# Side-chain substitutions in a nanobody designed against a Lactiplantibacillus plantarum response regulator

Target, a response regulator from Lactiplantibacillus plantarum (possibly a single domain): MKVFISDDQEQQRLWLNDIITAQLEALHFNYELVSVWQPTDVLAAVKDGGGPNLYFLDIVLQREINGIQLACKIRDYDPDGFIVYVTVRDDMIPDTLSAMTTPTGFISKTNMFDKAKFVPEVQRVLQVVKKTVRYVTAIC

Starting nanobody (VHH): QVQLVESGGGLVQAEGSLRLSCLVSGDVSFNGPKGWYRQAPGKQREFVARINYDGSIEYADSVRGRFTISKDNSKKTLYLQMGSLQPEDTAVYYCRLIYNYDYWGQGTQVTVSS

Here is the predicted structure of the unmutated complex.
Amino acid sequence: MKVFISDDQEQQRLWLNDIITAQLEALHFNYELVSVWQPTDVLAAVKDGGGPNLYFLDIVLQREINGIQLACKIRDYDPDGFIVYVTVRDDMIPDTLSAMTTPTGFISKTNMFDKAKFVPEVQRVLQVVKKTVRYVTAIC
Amino acid sequence: QVQLVESGGGLVQAEGSLRLSCLVSGDVSFNGPKGWYRQAPGKQREFVARINYDGSIEYADSVRGRFTISKDNSKKTLYLQMGSLQPEDTAVYYCRLIYNYDYWGQGTQVTVSS
Repeated sequence: MKVFISDDQEQQRLWLNDIITAQLEALHFNYELVSVWQPTDVLAAVKDGGGPNLYFLDIVLQREINGIQLACKIRDYDPDGFIVYVTVRDDMIPDTLSAMTTPTGFISKTNMFDKAKFVPEVQRVLQVVKKTVRYVTAIC
Repeated sequence: QVQLVESGGGLVQAEGSLRLSCLVSGDVSFNGPKGWYRQAPGKQREFVARINYDGSIEYADSVRGRFTISKDNSKKTLYLQMGSLQPEDTAVYYCRLIYNYDYWGQGTQVTVSS
């Protein structure tokens, strides 16, 4: 499983690398991390196949398309992927639903540097992903 | 373009010590999480030690107190000092750097004889 981290602010992206890597290891995921933020780089890595993948996307990417539009494009290559929005734009939750991106969850960046508040949010999402992957693998 | 090259592996007797090095070369930042993983024959690759972006250090329970991870930013080199080695530490040891992509070295063999 590839795990994508897409945030255009390097400090926040590297912080997310720390937190998400630690939680993936603690939950014994078999994964490869892809920590790129430009939509072209994300889509190039998605086109390799091998889904379903896990995507932690900021909605604001400071490029021609935002993270919701990127999620729509991701769905063309990974229809079963797990999309998690990590953002300060909780006002854009309706837009993610209108775009039919079918997100696995939202995580606010408001407290992202406070591990006691942020880590549980990441853990809850990863537990959902782990249960879903185990269920699909057991049926197939 | 980006290469991680491990060195310092070899054969050592139980209770012995080894120091692994990982030289990072190419156009990549040395700021992301970086660490060591190992894979014994017939087992899954497992986490050993990591230095995070925030400077915090994590160890697997099986090596805590015996292994020490360190780095030299000017040389873009990651180190693993392994002490009190046991036969169960026998594995191929891999260096990992996480920045924009997940970069792995080719591995170095560590063999601990009883």

The site comprised a helical surface of the target (Glu10, Gln11, Leu14, Trp15, Asn17, Asp18, Thr21, Ala22, Glu25 and Lys115), neighbouring strand residues (Tyr31 and Leu33 to Ser35) and the loop residue Val36. Residues are numbered sequentially along each chain, without an antibody numbering scheme. All structures and outcomes were computed, and none was confirmed by experiment.

Each candidate was made from, and compared with, the best design so far, termed the baseline. Substitutions were always in the nanobody.

## 1. Tyr101 to Arg

Changing Tyr101 to Arg in CDR3 gave a large predicted loss. The tyrosine had packed against the target's Val34 and Val36, whereas the candidate had no reliable binding pose. A flexible, charged side chain probably covered these hydrophobic residues less well than an aromatic ring.

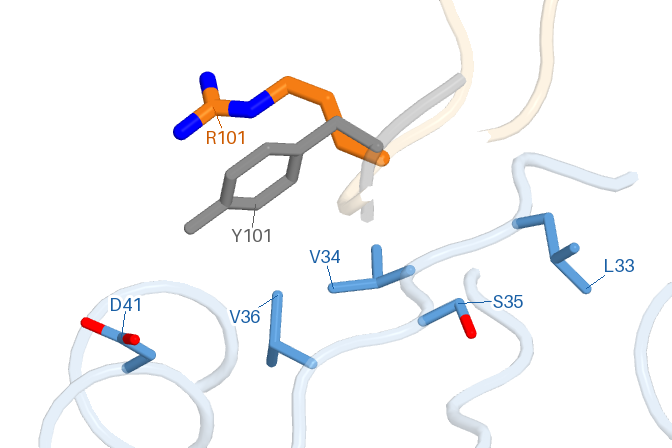
Tyr101 (gray) to Arg (orange), overlaid on the baseline pose, with target Leu33 to Val36 and Asp41 in blue. Dashes in these pictures mark polar contacts in a single prediction; some don't hold up in repeat predictions, and the text doesn't count them.

## 2. Asp102 to Val

With Asp102 changed to Val in CDR3, predicted affinity decreased. The aspartate had packed on target Leu33 and hydrogen-bonded to its backbone through both main chain and side chain. The candidate could not be placed confidently; short, branched valine may have given up the side-chain bond without reaching far enough to compensate.

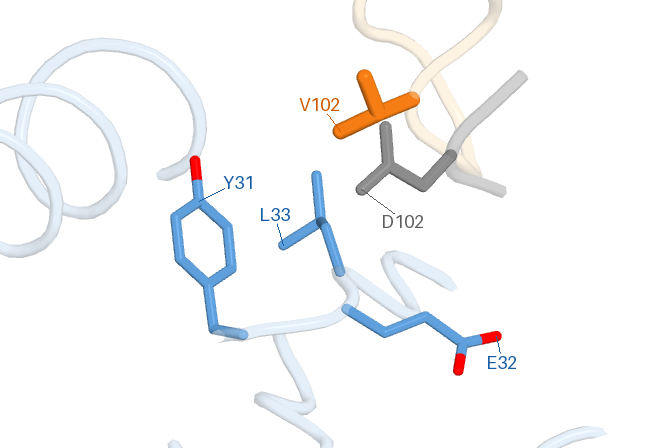
Asp102 to Val, beside target Tyr31, Glu32 and Leu33.

## 3. Tyr53 to Phe and Asn100 to Leu

Combining Tyr53 to Phe in CDR2 with Asn100 to Leu in CDR3 produced a much poorer predicted binder, with an uncertain pose. Tyr53 had rested on target Gln11 and Leu14, its backbone bonded to Asp18, while Asn100 had paired backbones with target Ser35. Both substitutions removed polar groups, but their effects could not be separated.

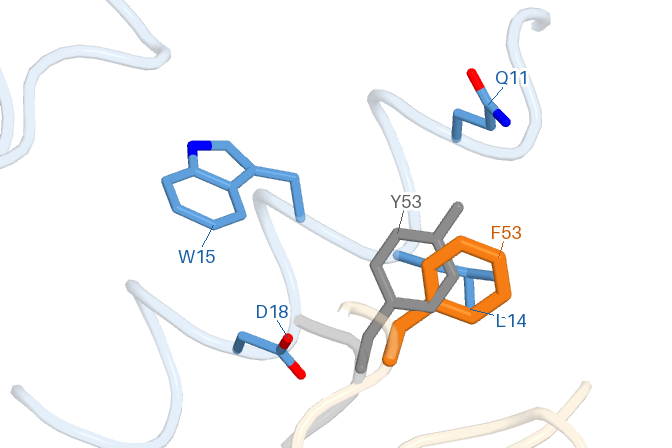
Tyr53 to Phe, with target Gln11, Leu14, Trp15 and Asp18.

## 4. Arg96 to Lys

The candidate carrying Arg96 to Lys in CDR3 scored far below the baseline. Arginine had formed a salt bridge with target Glu25 and had both packed against and hydrogen-bonded to target Tyr31. Lysine kept the charge yet yielded no dependable pose, suggesting that the reach and flat, multi-donor shape of the guanidinium group mattered.

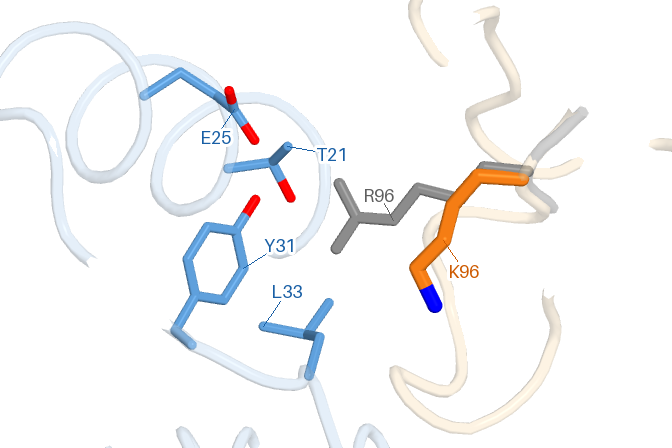
Arg96 to Lys, overlaid on the baseline pose, with target Thr21, Glu25, Tyr31 and Leu33.

## 5. Asp102 to Gly

Substituting Asp102 to Gly was expected to reduce affinity sharply, and the binding mode became uncertain. Glycine could in principle retain the main-chain bond to target Leu33, but it offered no side chain for packing and may have loosened CDR3.

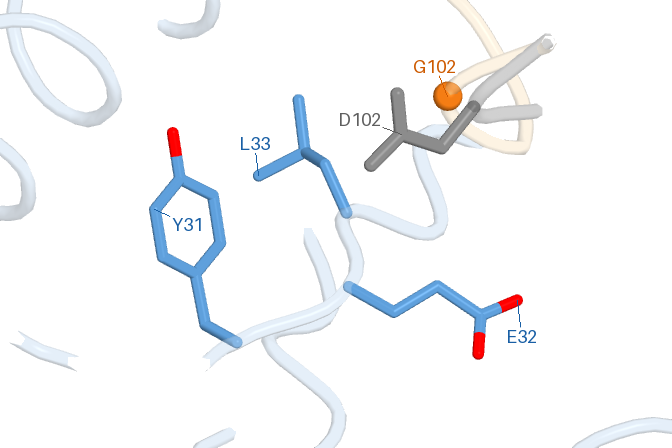
Asp102 to Gly, overlaid on the baseline pose, with target Tyr31, Glu32 and Leu33.

## 6. Gly32 to Val and Asp102 to Tyr

Gly32 to Val in CDR1, together with Asp102 to Tyr, brought a large predicted loss and no credible pose. The glycine had only grazed target Leu14. Valine may have strained CDR1, or the rigid tyrosine ring may have fitted poorly where aspartate had met target Leu33; neither was tested alone.

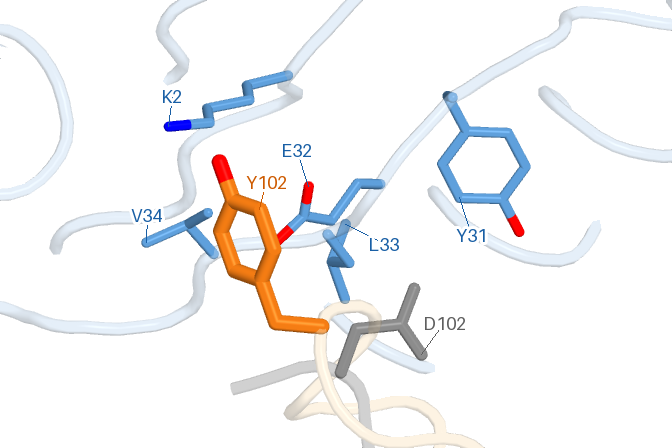
Asp102 to Tyr, overlaid on the baseline pose, with target Lys2 and Tyr31 to Val34.

## 7. Arg96 to His

Predicted affinity decreased steeply on changing Arg96 to His, and the complex was not modelled with confidence. Shorter and largely neutral, histidine was unlikely to reproduce the salt bridge with target Glu25. Together with the lysine result, this pointed to a need for arginine's geometry as well as its charge.

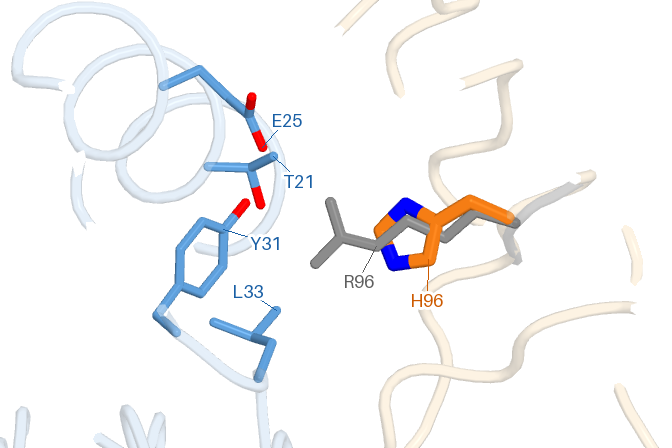
Arg96 to His, overlaid on the baseline pose, with target Thr21, Glu25, Tyr31 and Leu33.

## 8. Tyr99 to Arg

Tyr99 to Arg in CDR3 scored far below the baseline. The tyrosine had hydrogen-bonded to target Glu10 and packed on Glu10 and Leu14, with its backbone bonded to Asn17. Although arginine might have paired with Glu10, no trustworthy pose emerged, so opposite charge apparently could not replace the ring's fit.

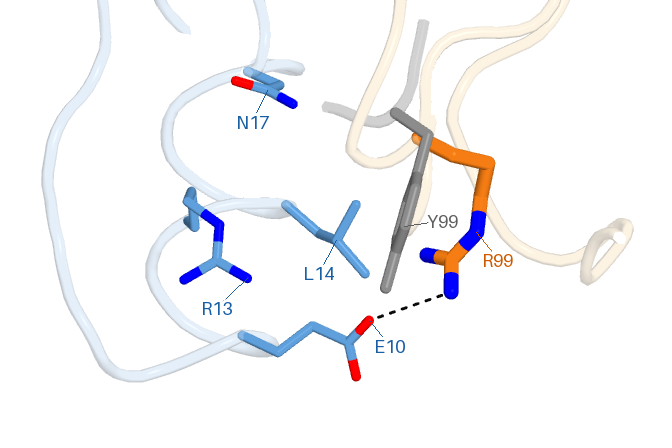
Tyr99 to Arg, with target Glu10, Arg13, Leu14 and Asn17.

## 9. Tyr99 to Asp

Changing Tyr99 to Asp made a far poorer predicted binder, again without a settled pose. Aspartate was probably too short to cover target Leu14, and it would have brought negative charge toward Glu10 in place of a hydrogen-bond donor.

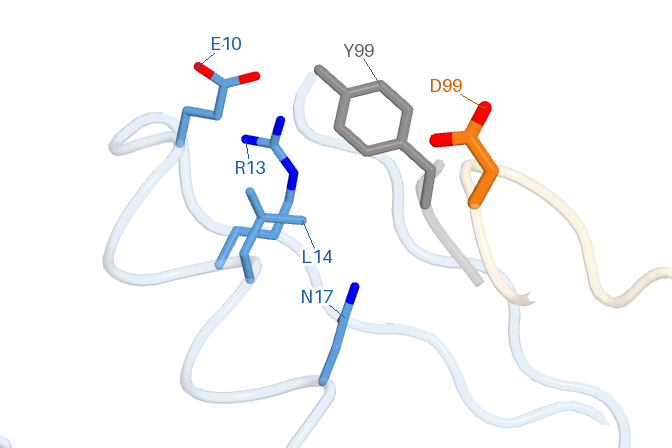
Tyr99 to Asp, with target Glu10, Arg13, Leu14 and Asn17.

## 10. Asn52 to Gln

Asn52 to Gln in CDR2 left predicted affinity essentially unchanged. Both amides packed against target Asp18, so the extra methylene seemed tolerated but added nothing. The starting design remained the baseline.

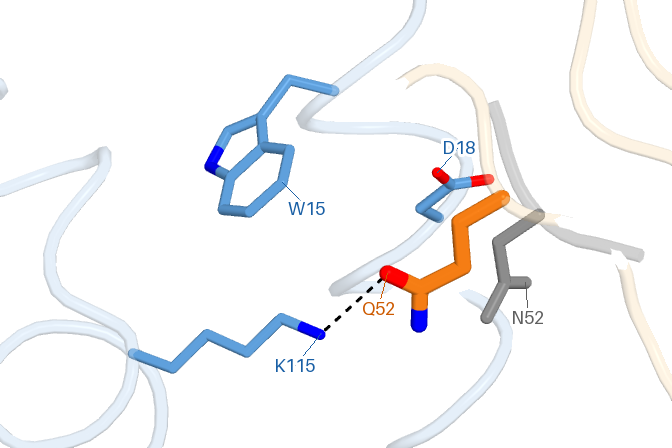
Asn52 to Gln, with target Trp15, Asp18 and Lys115.

## 11. Pro33 to Asp

Pro33 to Asp in CDR1 was expected to reduce affinity greatly. Proline had lain against target Asn17 and Asp18, and the candidate lacked a convincing pose. A carboxylate so near Asp18 would plausibly have been repelled.

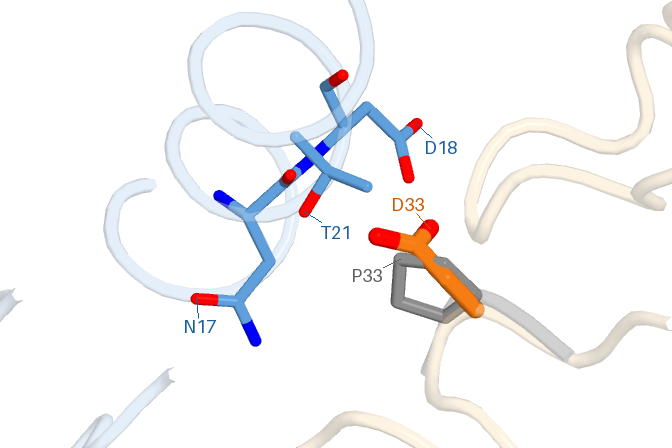
Pro33 to Asp, overlaid on the baseline pose, with target Asn17, Asp18 and Thr21.

## 12. Asn31 to Glu

Changing Asn31 to Glu in CDR1 gave a predicted gain, and this candidate became the baseline. Asparagine had made only glancing contact with target Leu14. The glutamate lay near target Glu10, a normally unfavorable pairing of like charges, so the contacts did not explain the gain.

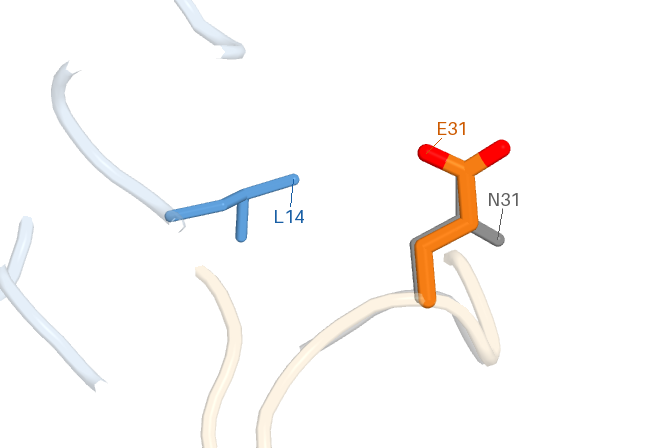
Asn31 to Glu, beside target Leu14.

## 13. Val28 to Ile and Asp102 to Met

With Val28 to Ile in CDR1 and Asp102 to Met, predicted affinity increased, and both were carried forward. Position 28 made no persistent target contact before or after. Methionine gave up aspartate's hydrogen bonds to target Leu33 but packed along Tyr31, Glu32 and Leu33. Its long, flexible chain may have followed this strand better than valine, glycine or tyrosine could, although its contribution was not isolated.

Elsewhere, the nanobody's Arg50 gained a hydrogen bond to target Thr21, its Glu31 was no longer close to target Glu10, and its Arg96 lost contact with target Tyr31.

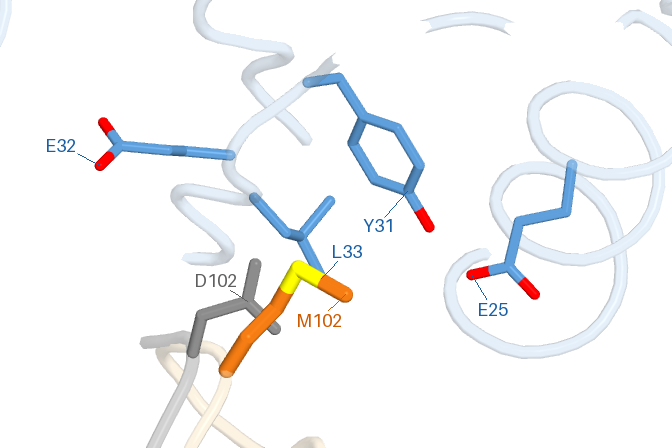
Asp102 to Met, with target Glu25, Tyr31, Glu32 and Leu33.

## 14. Ser29 to His and Asn100 to Tyr

Pairing Ser29 to His in CDR1 with Asn100 to Tyr caused a large predicted loss and left the pose unresolved. Ser29 had no lasting target contact, whereas Asn100 had paired backbones with target Ser35. A bulkier residue may have disturbed that pairing, as leucine might have in candidate 3, but both candidates carried another substitution.

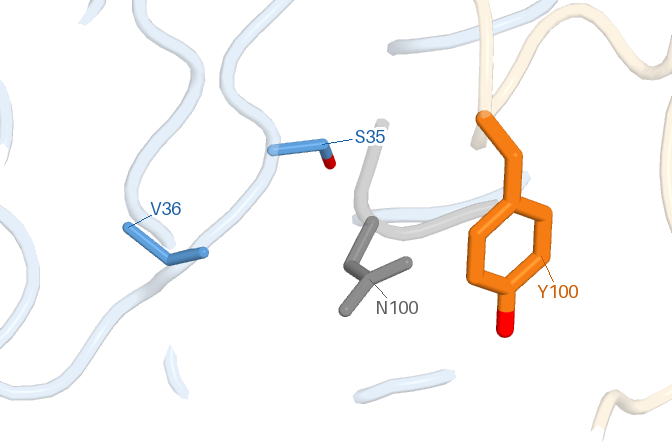
Asn100 to Tyr, overlaid on the baseline pose, with target Ser35 and Val36.

## 15. Tyr99 to Phe

Tyr99 to Phe scored far below the baseline. Phenylalanine preserved the packing on target Leu14 and the backbone bond to Asn17, but lost both the hydrogen bond and the packing with Glu10. Since only the hydroxyl had been removed, its bond to Glu10 appeared to be an important anchor.

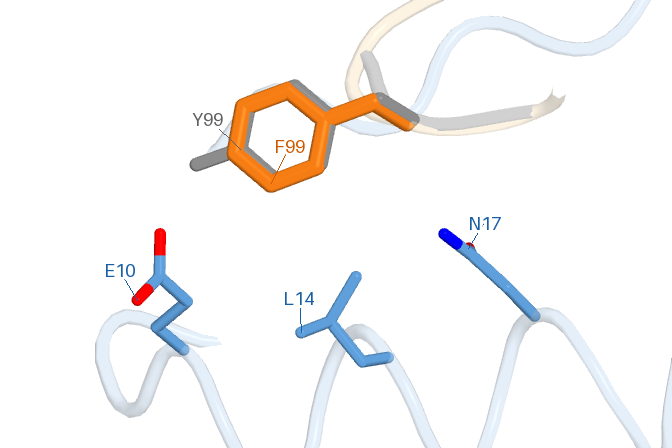
Tyr99 to Phe, with target Glu10, Leu14 and Asn17.

## 16. Tyr53 to Asp and Tyr99 to Arg

Tyr53 to Asp combined with Tyr99 to Arg yielded a much poorer predicted binder that could not be positioned reliably. Both rings that had packed on target Leu14 were gone, as was the hydroxyl bonded to Glu10. Arg99 alone had already given a large predicted loss, so the effect of Asp53 remained unknown.

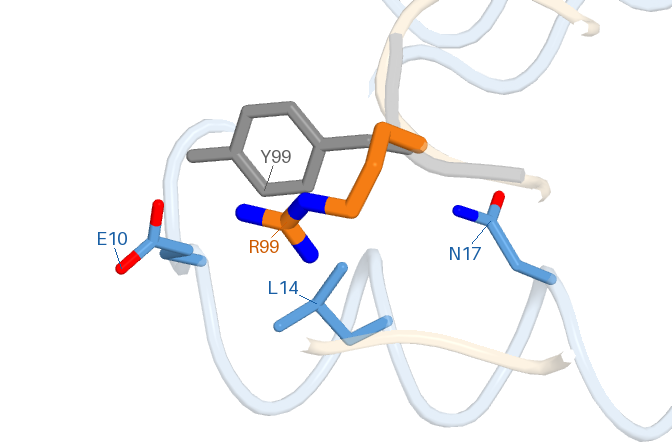
Tyr99 to Arg, overlaid on the baseline pose, with target Glu10, Leu14 and Asn17.

## 17. Pro33 to Gln

Pro33 to Gln was expected to enhance affinity and was adopted into the baseline. Proline's packing on target Asn17 and Asp18 gave way to a hydrogen bond with Thr21. Unlike aspartate, the longer, neutral amide could presumably reach Thr21 without repulsion from Asp18. The nanobody's Tyr53 also regained packing on target Gln11, while its Arg50 lost the bond to Thr21 and its Met102 lost contact with target Glu32.

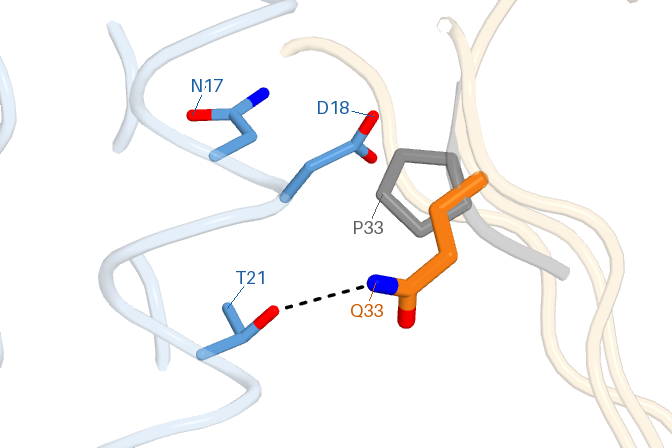
Pro33 to Gln, with target Asn17, Asp18 and Thr21.

## 18. Asn52 to Tyr and Ile98 to His

Predicted affinity decreased when Asn52 to Tyr accompanied Ile98 to His in CDR3. Tyr52 still packed on target Asp18, while His98 packed on target Thr21 and Leu33 rather than Asn17 and Thr21. The nanobody's Gln33 switched its hydrogen bond from Thr21 to Asp18, and its Asp54 lost both its backbone bond and its like-charge proximity to Asp18. Either ring might have caused this rearrangement, and neither was retained.

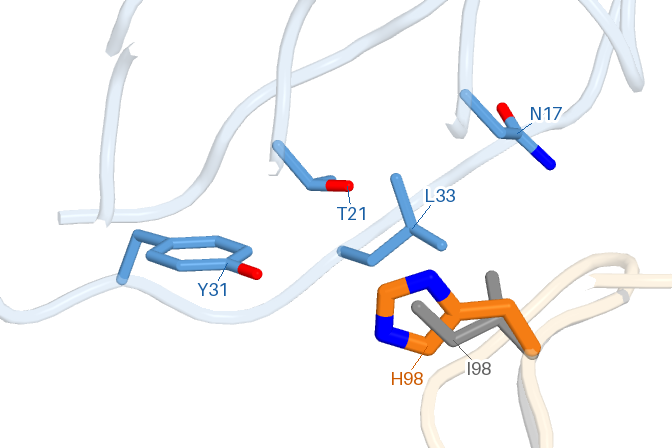
Ile98 to His, with target Asn17, Thr21, Tyr31 and Leu33.

## The resulting design and the preferences of the site

The best design was candidate 17, carrying Val28 to Ile, Asn31 to Glu, Pro33 to Gln and Asp102 to Met. It scored far above the starting nanobody, and its interface was predicted with confidence.

Final sequence: QVQLVESGGGLVQAEGSLRLSCLVSGDISFEGQKGWYRQAPGKQREFVARINYDGSIEYADSVRGRFTISKDNSKKTLYLQMGSLQPEDTAVYYCRLIYNYMYWGQGTQVTVSS

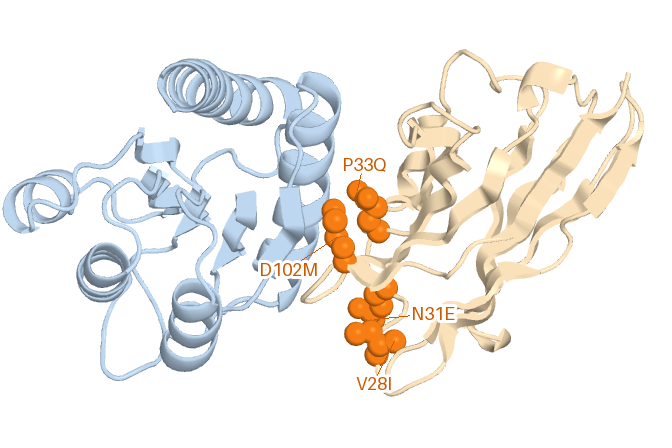
The final complex, with the target in pale blue, the nanobody in pale orange and side chains differing from the start as orange spheres.

The predictions favored three CDR3 anchors: arginine at 96 for the salt bridge to target Glu25, tyrosine at 99 with its ring on Leu14 and its hydroxyl on Glu10, and tyrosine at 101 against Val34. They also favored neutral glutamine at 33, bonded to target Thr21. Flexible, hydrophobic methionine at 102, finally packed on target Thr21, Tyr31 and Leu33, was favored in company with Ile28. Glutamate at 31 was preferred for unexplained reasons, despite again lying near target Glu10, and position 52 accepted either amide.

Other nanobody residues supported the modelled interface without being tested individually. Tyr37 and Arg50 engaged target Glu25, Tyr53 covered Gln11 and Leu14, Asp54 met Trp15 and formed a salt bridge with Lys115, Ile98 packed on Asn17 and Thr21, and Asn100 paired with the Ser35 backbone.

The predictions argued against aspartate at nanobody position 33, valine or glycine at 102, arginine at 101, and even conservative changes at 96 and 99, where keeping only the charge or only the ring was not enough.